# Mutating a nanobody against a Corynebacterium RelE/ParE family toxin

The target was a RelE/ParE family toxin from a type II toxin-antitoxin system of Corynebacterium, or possibly one domain of it.

Target sequence: MAGGFMYRNQIRWYAPGGESDPVSKREFKALSKEGQGALGAKLKRLAKAEIGVQDLRHIRGELYEVRVQVGGNHYRAMLIQDSPVHYIIL

Starting nanobody: QVQLVESGGGLVQAGGSLRLSCAASRRTDSFGAMAWFRQAPGKEREFVAKIWTDDDSTTYGDSVKGRFTISRDKGKNTVYLQMDSLKPEDTAVYYCAAADFPFILGDESGFDYWGQGTQVTVSS

Backbone model:
Amino acid sequence: MAGGFMYRNQIRWYAPGGESDPVSKREFKALSKEGQGALGAKLKRLAKAEIGVQDLRHIRGELYEVRVQVGGNHYRAMLIQDSPVHYIIL
Amino acid sequence: QVQLVESGGGLVQAGGSLRLSCAASRRTDSFGAMAWFRQAPGKEREFVAKIWTDDDSTTYGDSVKGRFTISRDKGKNTVYLQMDSLKPEDTAVYYCAAADFPFILGDESGFDYWGQGTQVTVSS
């Protein structure tokens, strides 16, 4: 697999069975367009290494939370940092 | 909702060329990336080519690199797959796919929208 070279960090859906429509993806796609857009934009900055774990809420160990607020609504996604450059969306 | 419709498939002799088109229901710039996959009988669907709409950079599967070219018309709804030097092993149903968030990796799971496919048959 090759990605665009501008994406220095890898972000993946949690898909332990290799499934094509993992629960993590289904839950993200069930958000409103507003929520998907705002969370997606912040995840894109993470993938480009424009932000790092120091810009995310640390929960415990390797677990972090990406949170955004738009239009009075809050949206969040949980991430595991599997390596310095690899993140998994739960 | 988003629709992708492939066209241009058919029967072609080995060594020949074919150009597939995928018409999207919205401008290709509105996706983060578009791609082609293919599935031969009895095999898993495999990645063929991807284009990032940010900078039009492209990625190819090893089996098609150097023979296939993905492209798009900027500001339009269409992505193409130019297939040259076709071989019988290229015989498959070819699917167009698009991703809103291509930076979230995954083979098929990285793509949100899929077409119904177009058959390509390469005869010897």
């Amino acid at each position: 697999m090759a990605g665009g070279f501008m994406y220095r960090n890898q972000i993946r859906w949690y898909a332990p069975g290799g499934e094509s429509d993992p629960v993590s993806k289904r839950e993200f796609k069930a958000l409103s367009k507003e929520g998907q857009g705002a969370l997606g934009a912040k995840l894109k900055r993470l993938a480009k290494a424009e932000i790092g774990v120091q810009d995310l809420r640390h929960i415990r160990g390797e677990l972090y939370e990406v949170r955004v607020q738009v239009g009075g609504n809050h949206y969040r996604a949980m991430l595991i940092q599997d390596s310095p450059v690899h993140y998994i969306i739960l | 909702q988003v629709q992708l419709v492939e066209s241009g498939g058919g029967l072609v002799q080995a060594g020949g060329s074919l150009r597939l088109s995928c018409a999207a229901s919205r401008r290709t710039d509105s996706f983060g990336a578009m791609a082609w996959f293919r599935q031969a009988p009895g095999k898993e669907r495999e990645f063929v080519a991807k284009i990032w709409t940010d900078d039009d950079s492209t990625t190819y599967g090893d089996s098609v690199k150097g023979r296939f070219t993905i492209s798009r018309d900027k500001g339009k709804n269409t992505v193409y797959l130019q297939m040259d030097s076709l071989k019988p092993e290229d015989t498959a149903v070819y699917y167009c796919a698009a991703a809103d968030f291509p930076f979230i990796l995954g083979d098929e799971s990285g793509f949100d929208y899929w077409g119904q496919g177009t058959q390509v048959t390469v005869s010897s």

All structures and effects on binding described here came from computational prediction, and none was measured at the bench. Residues are numbered sequentially along each chain, without an antibody numbering scheme.

The site included the target's N-terminal loop around Gly3 and Tyr7, a strand from Gln10 to Trp13, and a loop carrying Ser20 and Pro22. Target helices supplied Lys25, Phe28, Lys29 and a surface running from Gly40 to Ala47. The nanobody's CDR2 met the N-terminal loop, while its CDR3 spread across the rest of the site.

## Tyr113→His

Tyr113, in the binder's CDR3, only grazed target Lys29. With histidine there, the modelled interaction got weaker than in the starting design.

His113 had no consistent partner, and the nanobody shifted, losing the contacts of its Trp52 with target Gly4 and its Ser109 with target Pro22. The tyrosine may have helped position CDR3 despite contributing little direct contact.

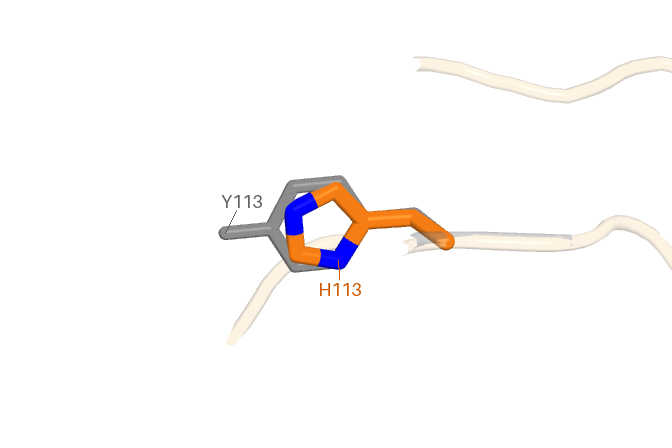
Tyr113→His, with the old binder laid onto the new pose and no target residue near enough to draw; close-ups show old side chains in gray, new ones in orange and target residues in blue. Here and below, any dashes link polar atoms that lie close in one sampled model; the text counts only contacts that most of the models share.

## Phe101→Trp

The next mutation enlarged CDR3's Phe101, which rested against target Phe28, Gln36 and Gly40. The variant was a poorer predicted binder.

Tryptophan kept those neighbours and reached target Gly37, but binder Asp112 stopped packing against target Lys29. The larger ring possibly fitted at the expense of another part of the loop.

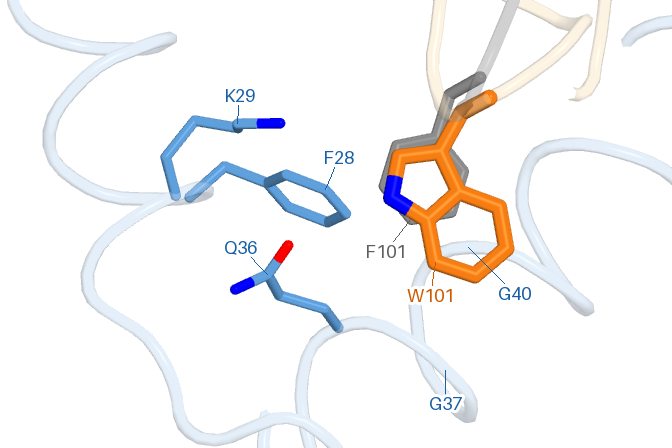
Phe101→Trp beside target Phe28, Lys29, Gln36, Gly37 and Gly40.

## Ser57→Ile

In CDR2, Ser57 made marginal contact with target Gly4. Replacing it with isoleucine was predicted to be damaging.

Ile57 found no lasting contact, and the pose moved. Binder Asp55 gained a salt bridge to target Lys44, and binder Phe101 traded target Gln36 for Trp13 and Lys29, but binder Trp52 came away from target Gly3 and Gly4. A branched side chain may have kept that glycine-rich loop from lying close to CDR2.

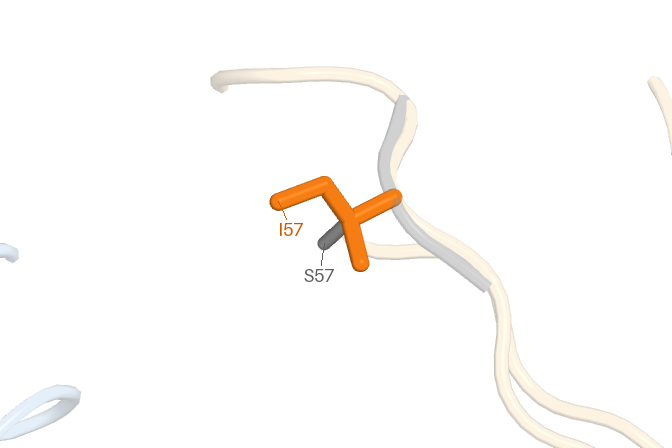
Ser57→Ile, with the old binder superimposed on the new pose and no target residue within drawing range.

## Trp52→Met and Asp112→Tyr

CDR2's Trp52 lay against target Gly3, Gly4 and Tyr7, while CDR3's Asp112 formed salt bridges with target Lys25 and Lys29. The double mutant was expected to be a much weaker binder.

It could not be placed reliably on the target. Losing either a flat aromatic surface or a charge facing the lysines could have been costly, but the effects could not be separated.

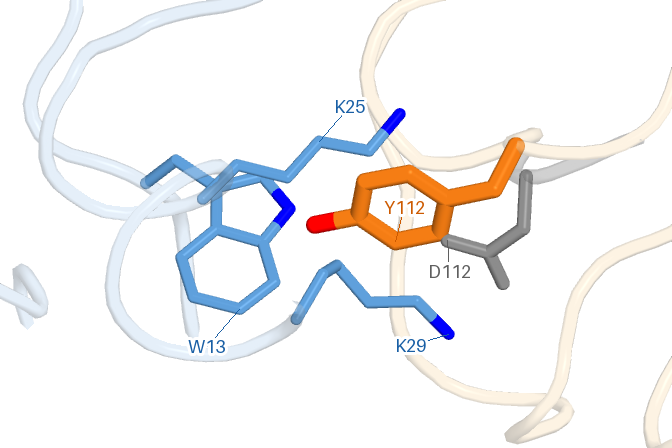
Asp112→Tyr, with the variant laid onto the earlier design's pose, near target Trp13, Lys25 and Lys29.

## Asp55→Ile

Asp55 of CDR2 just brushed target Met6. Isoleucine was predicted to be tolerated, with no clear gain, and was not kept.

The new side chain made no stable contact, and binder Trp52 lost touch with target Gly4. In this pose, the charge at position 55 apparently mattered little.

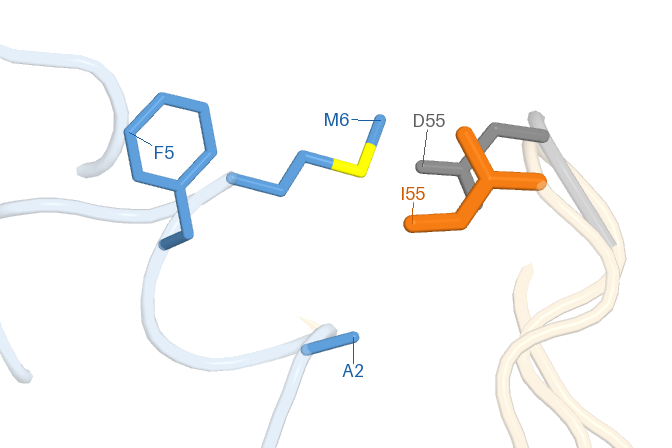
Asp55→Ile with target Ala2, Phe5 and Met6.

## Asp100→Tyr

Asp100, early in CDR3, formed a salt bridge with target Lys29. When it became tyrosine, the modelled interaction got far weaker.

No trustworthy pose emerged. Tyrosine removed the negative charge and added considerable bulk beside a target helix, and either could have been responsible.

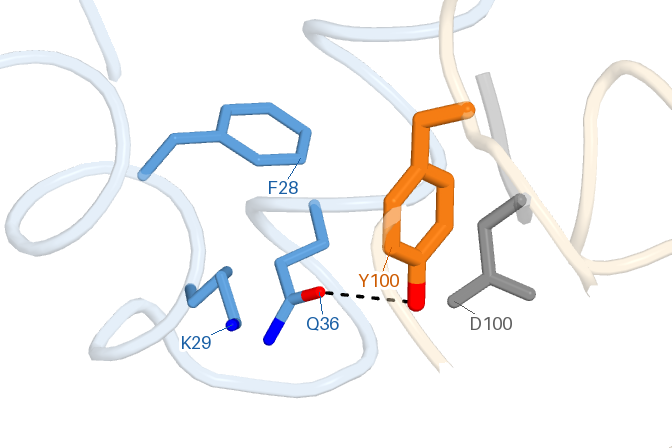
Asp100→Tyr near target Phe28, Lys29 and Gln36.

## Phe101→Pro

This variant put proline in place of the binder ring that touched target Phe28, Gln36 and Gly40. It was a much poorer predicted binder.

Its position on the target was uncertain. Proline has little reach, lacks a backbone NH and restricts backbone angles, so it may have both vacated the hydrophobic patch and distorted CDR3.

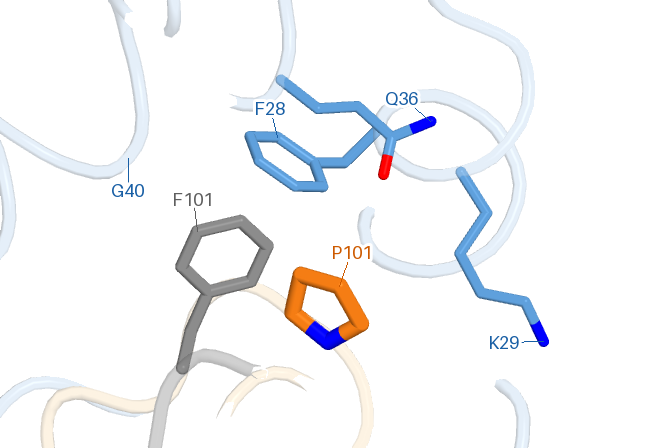
Phe101→Pro with target Phe28, Lys29, Gln36 and Gly40.

## Leu105→Ala

Binder Leu105 ran along the target strand, touching Gln10 and Arg12 and making a backbone-to-backbone hydrogen bond with Ile11. Trimming it to alanine weakened the modelled interaction.

The hydrogen bond and the Arg12 contact survived, but the Gln10 contact did not. This suggested that the leucine side chain added useful packing on top of the backbone pairing.

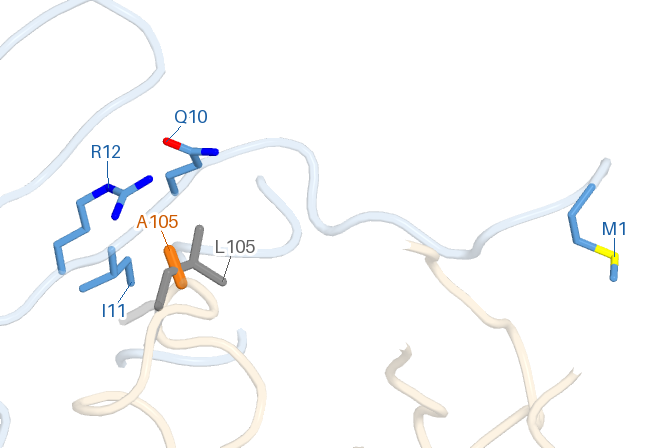
Leu105→Ala alongside target Met1, Gln10, Ile11 and Arg12.

## Ile104→Leu and Leu105→Pro

Binder Ile104 nestled against target Ile11, Arg12, Trp13 and Ile89, next to the strand-pairing Leu105. Changing both was predicted to be severely damaging.

The prediction gave no dependable binding arrangement. Proline cannot donate a backbone hydrogen bond and suits strand pairing poorly, making it a plausible culprit, although the reshaped side chain at 104 may also have contributed.

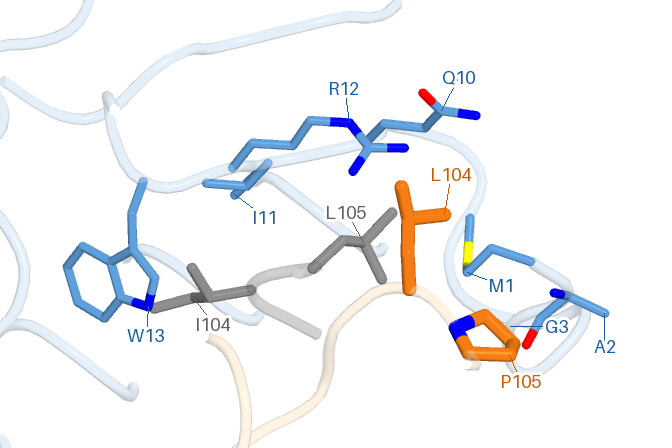
Ile104→Leu and Leu105→Pro, laid onto the earlier design's pose, with target Met1 to Gly3 and Gln10 to Trp13.

## Asp100→Glu

Here the binder aspartate paired with target Lys29 was lengthened by a methylene group, keeping its charge. The result was expected to be a far weaker binder.

There was no reliable pose to inspect. Since both glutamate and tyrosine fared badly, charge loss could not be the whole explanation. The position probably depended on aspartate's short reach and particular geometry.

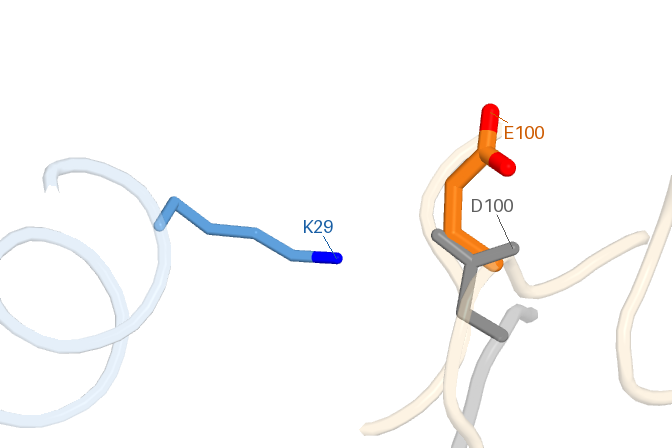
Asp100→Glu next to target Lys29.

## Ser109→Ala

CDR3's Ser109 sat against target Ser20 and Pro22, and its backbone hydrogen-bonded to target Trp13 and Lys25. Removing its hydroxyl made the modelled interaction stronger, and this variant replaced the starting sequence as the working design.

Ala109 retained the packing and the bond to Lys25, though the Trp13 bond was absent from this model. No new contact explained the gain. A methyl group may simply have been easier to bury than a hydroxyl.

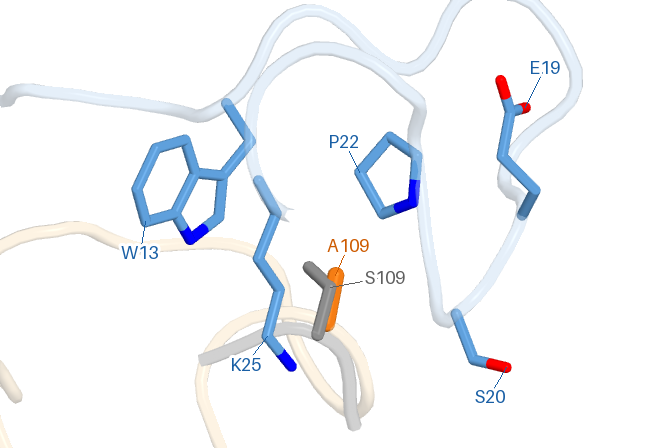
Ser109→Ala among target Trp13, Glu19, Ser20, Pro22 and Lys25.

## Trp52→Tyr and Phe101→Leu

With Ala109 in place, two binder aromatics were changed: Trp52, on target Gly3, Gly4 and Tyr7, and Phe101, on target Phe28, Gln36 and Gly40. The pair was predicted to be advantageous, and both mutations joined the working design.

Tyr52 kept the tryptophan's partners, while Leu101 settled against target Trp13 and Phe28. Target Tyr7 regained a hydrogen bond with binder Asp54, seen at the start, and picked up a contact with binder Pro102. Binder Phe103 exchanged target Gly40 for Ile11, and binder Ile104 lost target Arg12 and Ile89. Smaller side chains may have let the loops seat better, but neither mutation was tested alone.

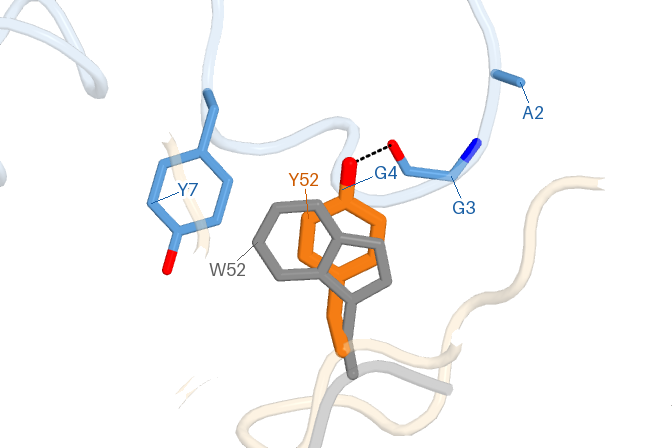
Trp52→Tyr against target Ala2, Gly3, Gly4 and Tyr7.

## Pro102→Lys and Gly106→Leu

In the working design, Pro102 leaned on target Tyr7, and Gly106 scarcely reached target Arg12. Mutating the two gave a much poorer predicted binder.

Neither new side chain held a contact. The nanobody moved, and its Tyr52, Asp54 and Leu101 lost their respective links to target Gly4, Tyr7 and Trp13. Proline and glycine have unusual backbone preferences, so one or both probably helped shape CDR3.

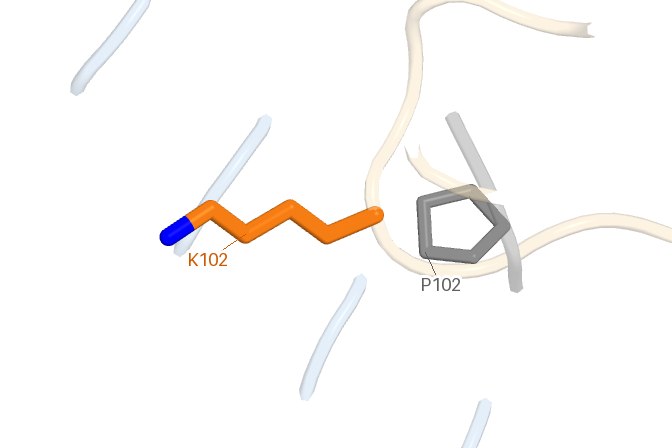
Pro102→Lys, with the old binder overlaid on the new pose and no target residue close enough to show.

## Tyr113→Thr

Binder Tyr113, still only skimming target Lys29, was changed to threonine. The modelled interaction became much weaker.

Thr113 made no persistent contact. Binder Ile104 recovered target Arg12, while binder Pro102 lost target Tyr7, changes too modest to explain the drop. Together with the histidine result, this hinted that tyrosine supported the loop's own structure.

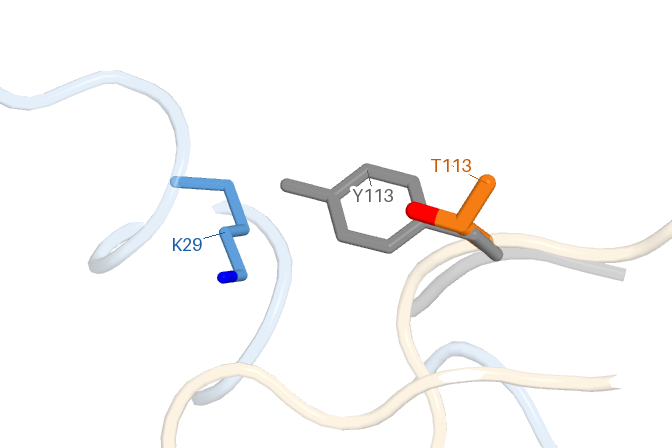
Tyr113→Thr near target Lys29.

## Ala109→Ser and Phe111→Tyr

Binder Ala109 now touched target Ser20 and made backbone hydrogen bonds to target Trp13 and Lys25. The backbone of binder Phe111 also bonded to that lysine. Adding a hydroxyl to each side chain was predicted to be highly damaging.

Both residues kept their bonds to Lys25 in a shifted pose, while Ser109 gained Pro22 and lost Trp13 on the target. The earlier preference for alanine suggested that the reversion accounted for some of the loss, but the share due to Tyr111 remained unknown.

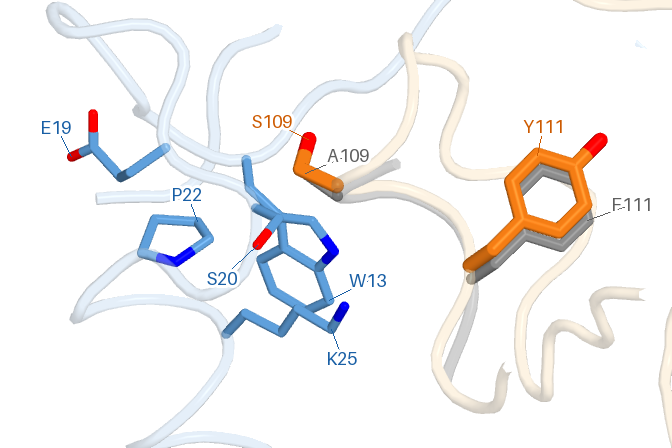
Ala109→Ser and Phe111→Tyr with target Trp13, Glu19, Ser20, Pro22 and Lys25.

## Asp54→Ser

CDR2's Asp54 was hydrogen-bonded to target Tyr7. With serine in its place, the nanobody was expected to be a much weaker binder.

Ser54 lost that bond and made only glancing contact with target Met6. A carboxylate is a good acceptor for a tyrosine hydroxyl, and the shorter, neutral serine probably could not stand in for it.

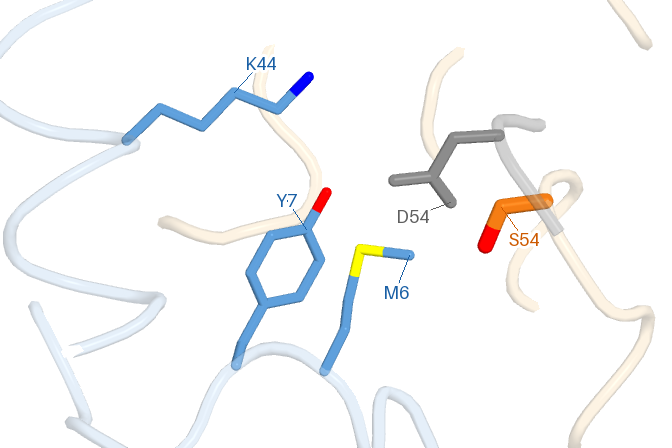
Asp54→Ser beside target Met6, Tyr7 and Lys44.

## Phe103→Leu and Ile104→Leu

Binder Phe103 was surrounded by target Tyr7, Ile11, Leu43, Lys44 and Ala47, while binder Ile104 touched target Ile11 and Trp13. Leucine at both positions produced a far poorer predicted binder.

Leu103 retained only Ile11, and Leu104 hardly reached the target strand. New contacts elsewhere, including a salt bridge from binder Asp54 to target Lys48, came with losses at binder Tyr52 and Leu105. This patch seemed to need particular shapes as well as hydrophobicity, though neither mutation could be blamed individually.

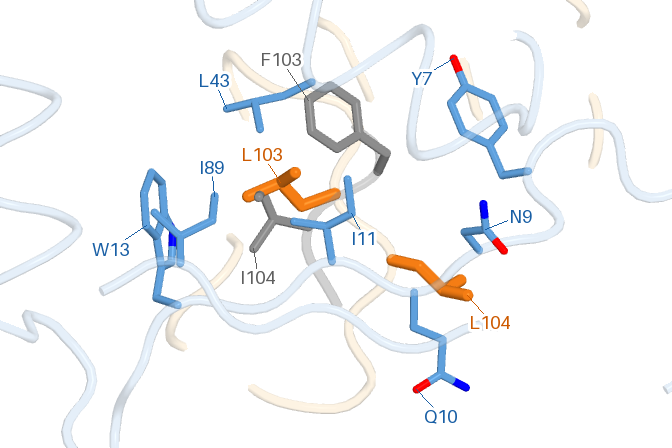
Phe103→Leu and Ile104→Leu among target Tyr7, Asn9, Gln10, Ile11, Trp13, Leu43 and Ile89.

## The final design: Trp52→Tyr, Phe101→Leu and Ser109→Ala

The best design carried these three mutations. It was a far better predicted binder than the starting nanobody, although confidence in its modelled interface was only moderate.

Final sequence: QVQLVESGGGLVQAGGSLRLSCAASRRTDSFGAMAWFRQAPGKEREFVAKIYTDDDSTTYGDSVKGRFTISRDKGKNTVYLQMDSLKPEDTAVYYCAAADLPFILGDEAGFDYWGQGTQVTVSS

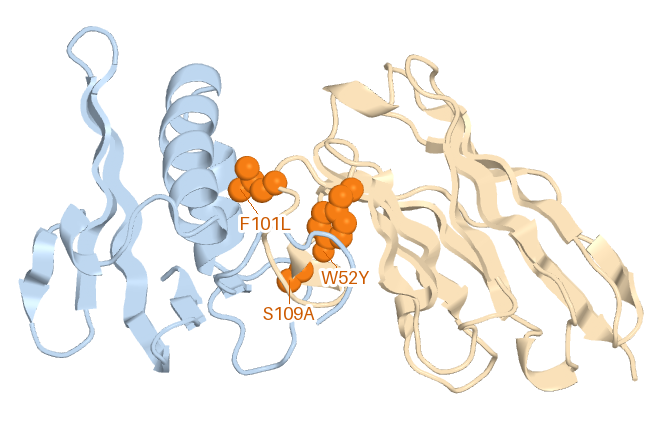
The whole final complex, with the target in pale blue, the binder in pale orange and the side chains of Tyr52, Leu101 and Ala109 as orange spheres.

## What this target wants from a binder

The predictions favored a closely fitted hydrophobic stretch in CDR3: Phe103 between target Tyr7 and the Leu43 helix, Ile104 on target Ile11 and Trp13, and Leu105 pairing its backbone with the target strand. Alanine was preferred to serine at binder position 109. Leu101, against target Trp13 and Phe28, was favored in combination with Tyr52 on the target's glycine-rich loop.

Around that core, the models favored short acidic side chains, with binder Asp54 bonding to target Tyr7 and binder Asp100 pairing with target Lys29. Binder Asp112 also faced Lys29, though it was never changed alone, and the binder backbone at 109 and 111 held target Lys25.

The predictions argued against proline or tryptophan at binder position 101, isoleucine at 57, alanine at 105 and even glutamate at 100. They also favored keeping Tyr113 and, on the evidence of paired mutations only, leaving Pro102 and Gly106 intact and avoiding proline at 105. Neither chemical similarity nor sparse contact with the target was a dependable sign that a mutation would be tolerated.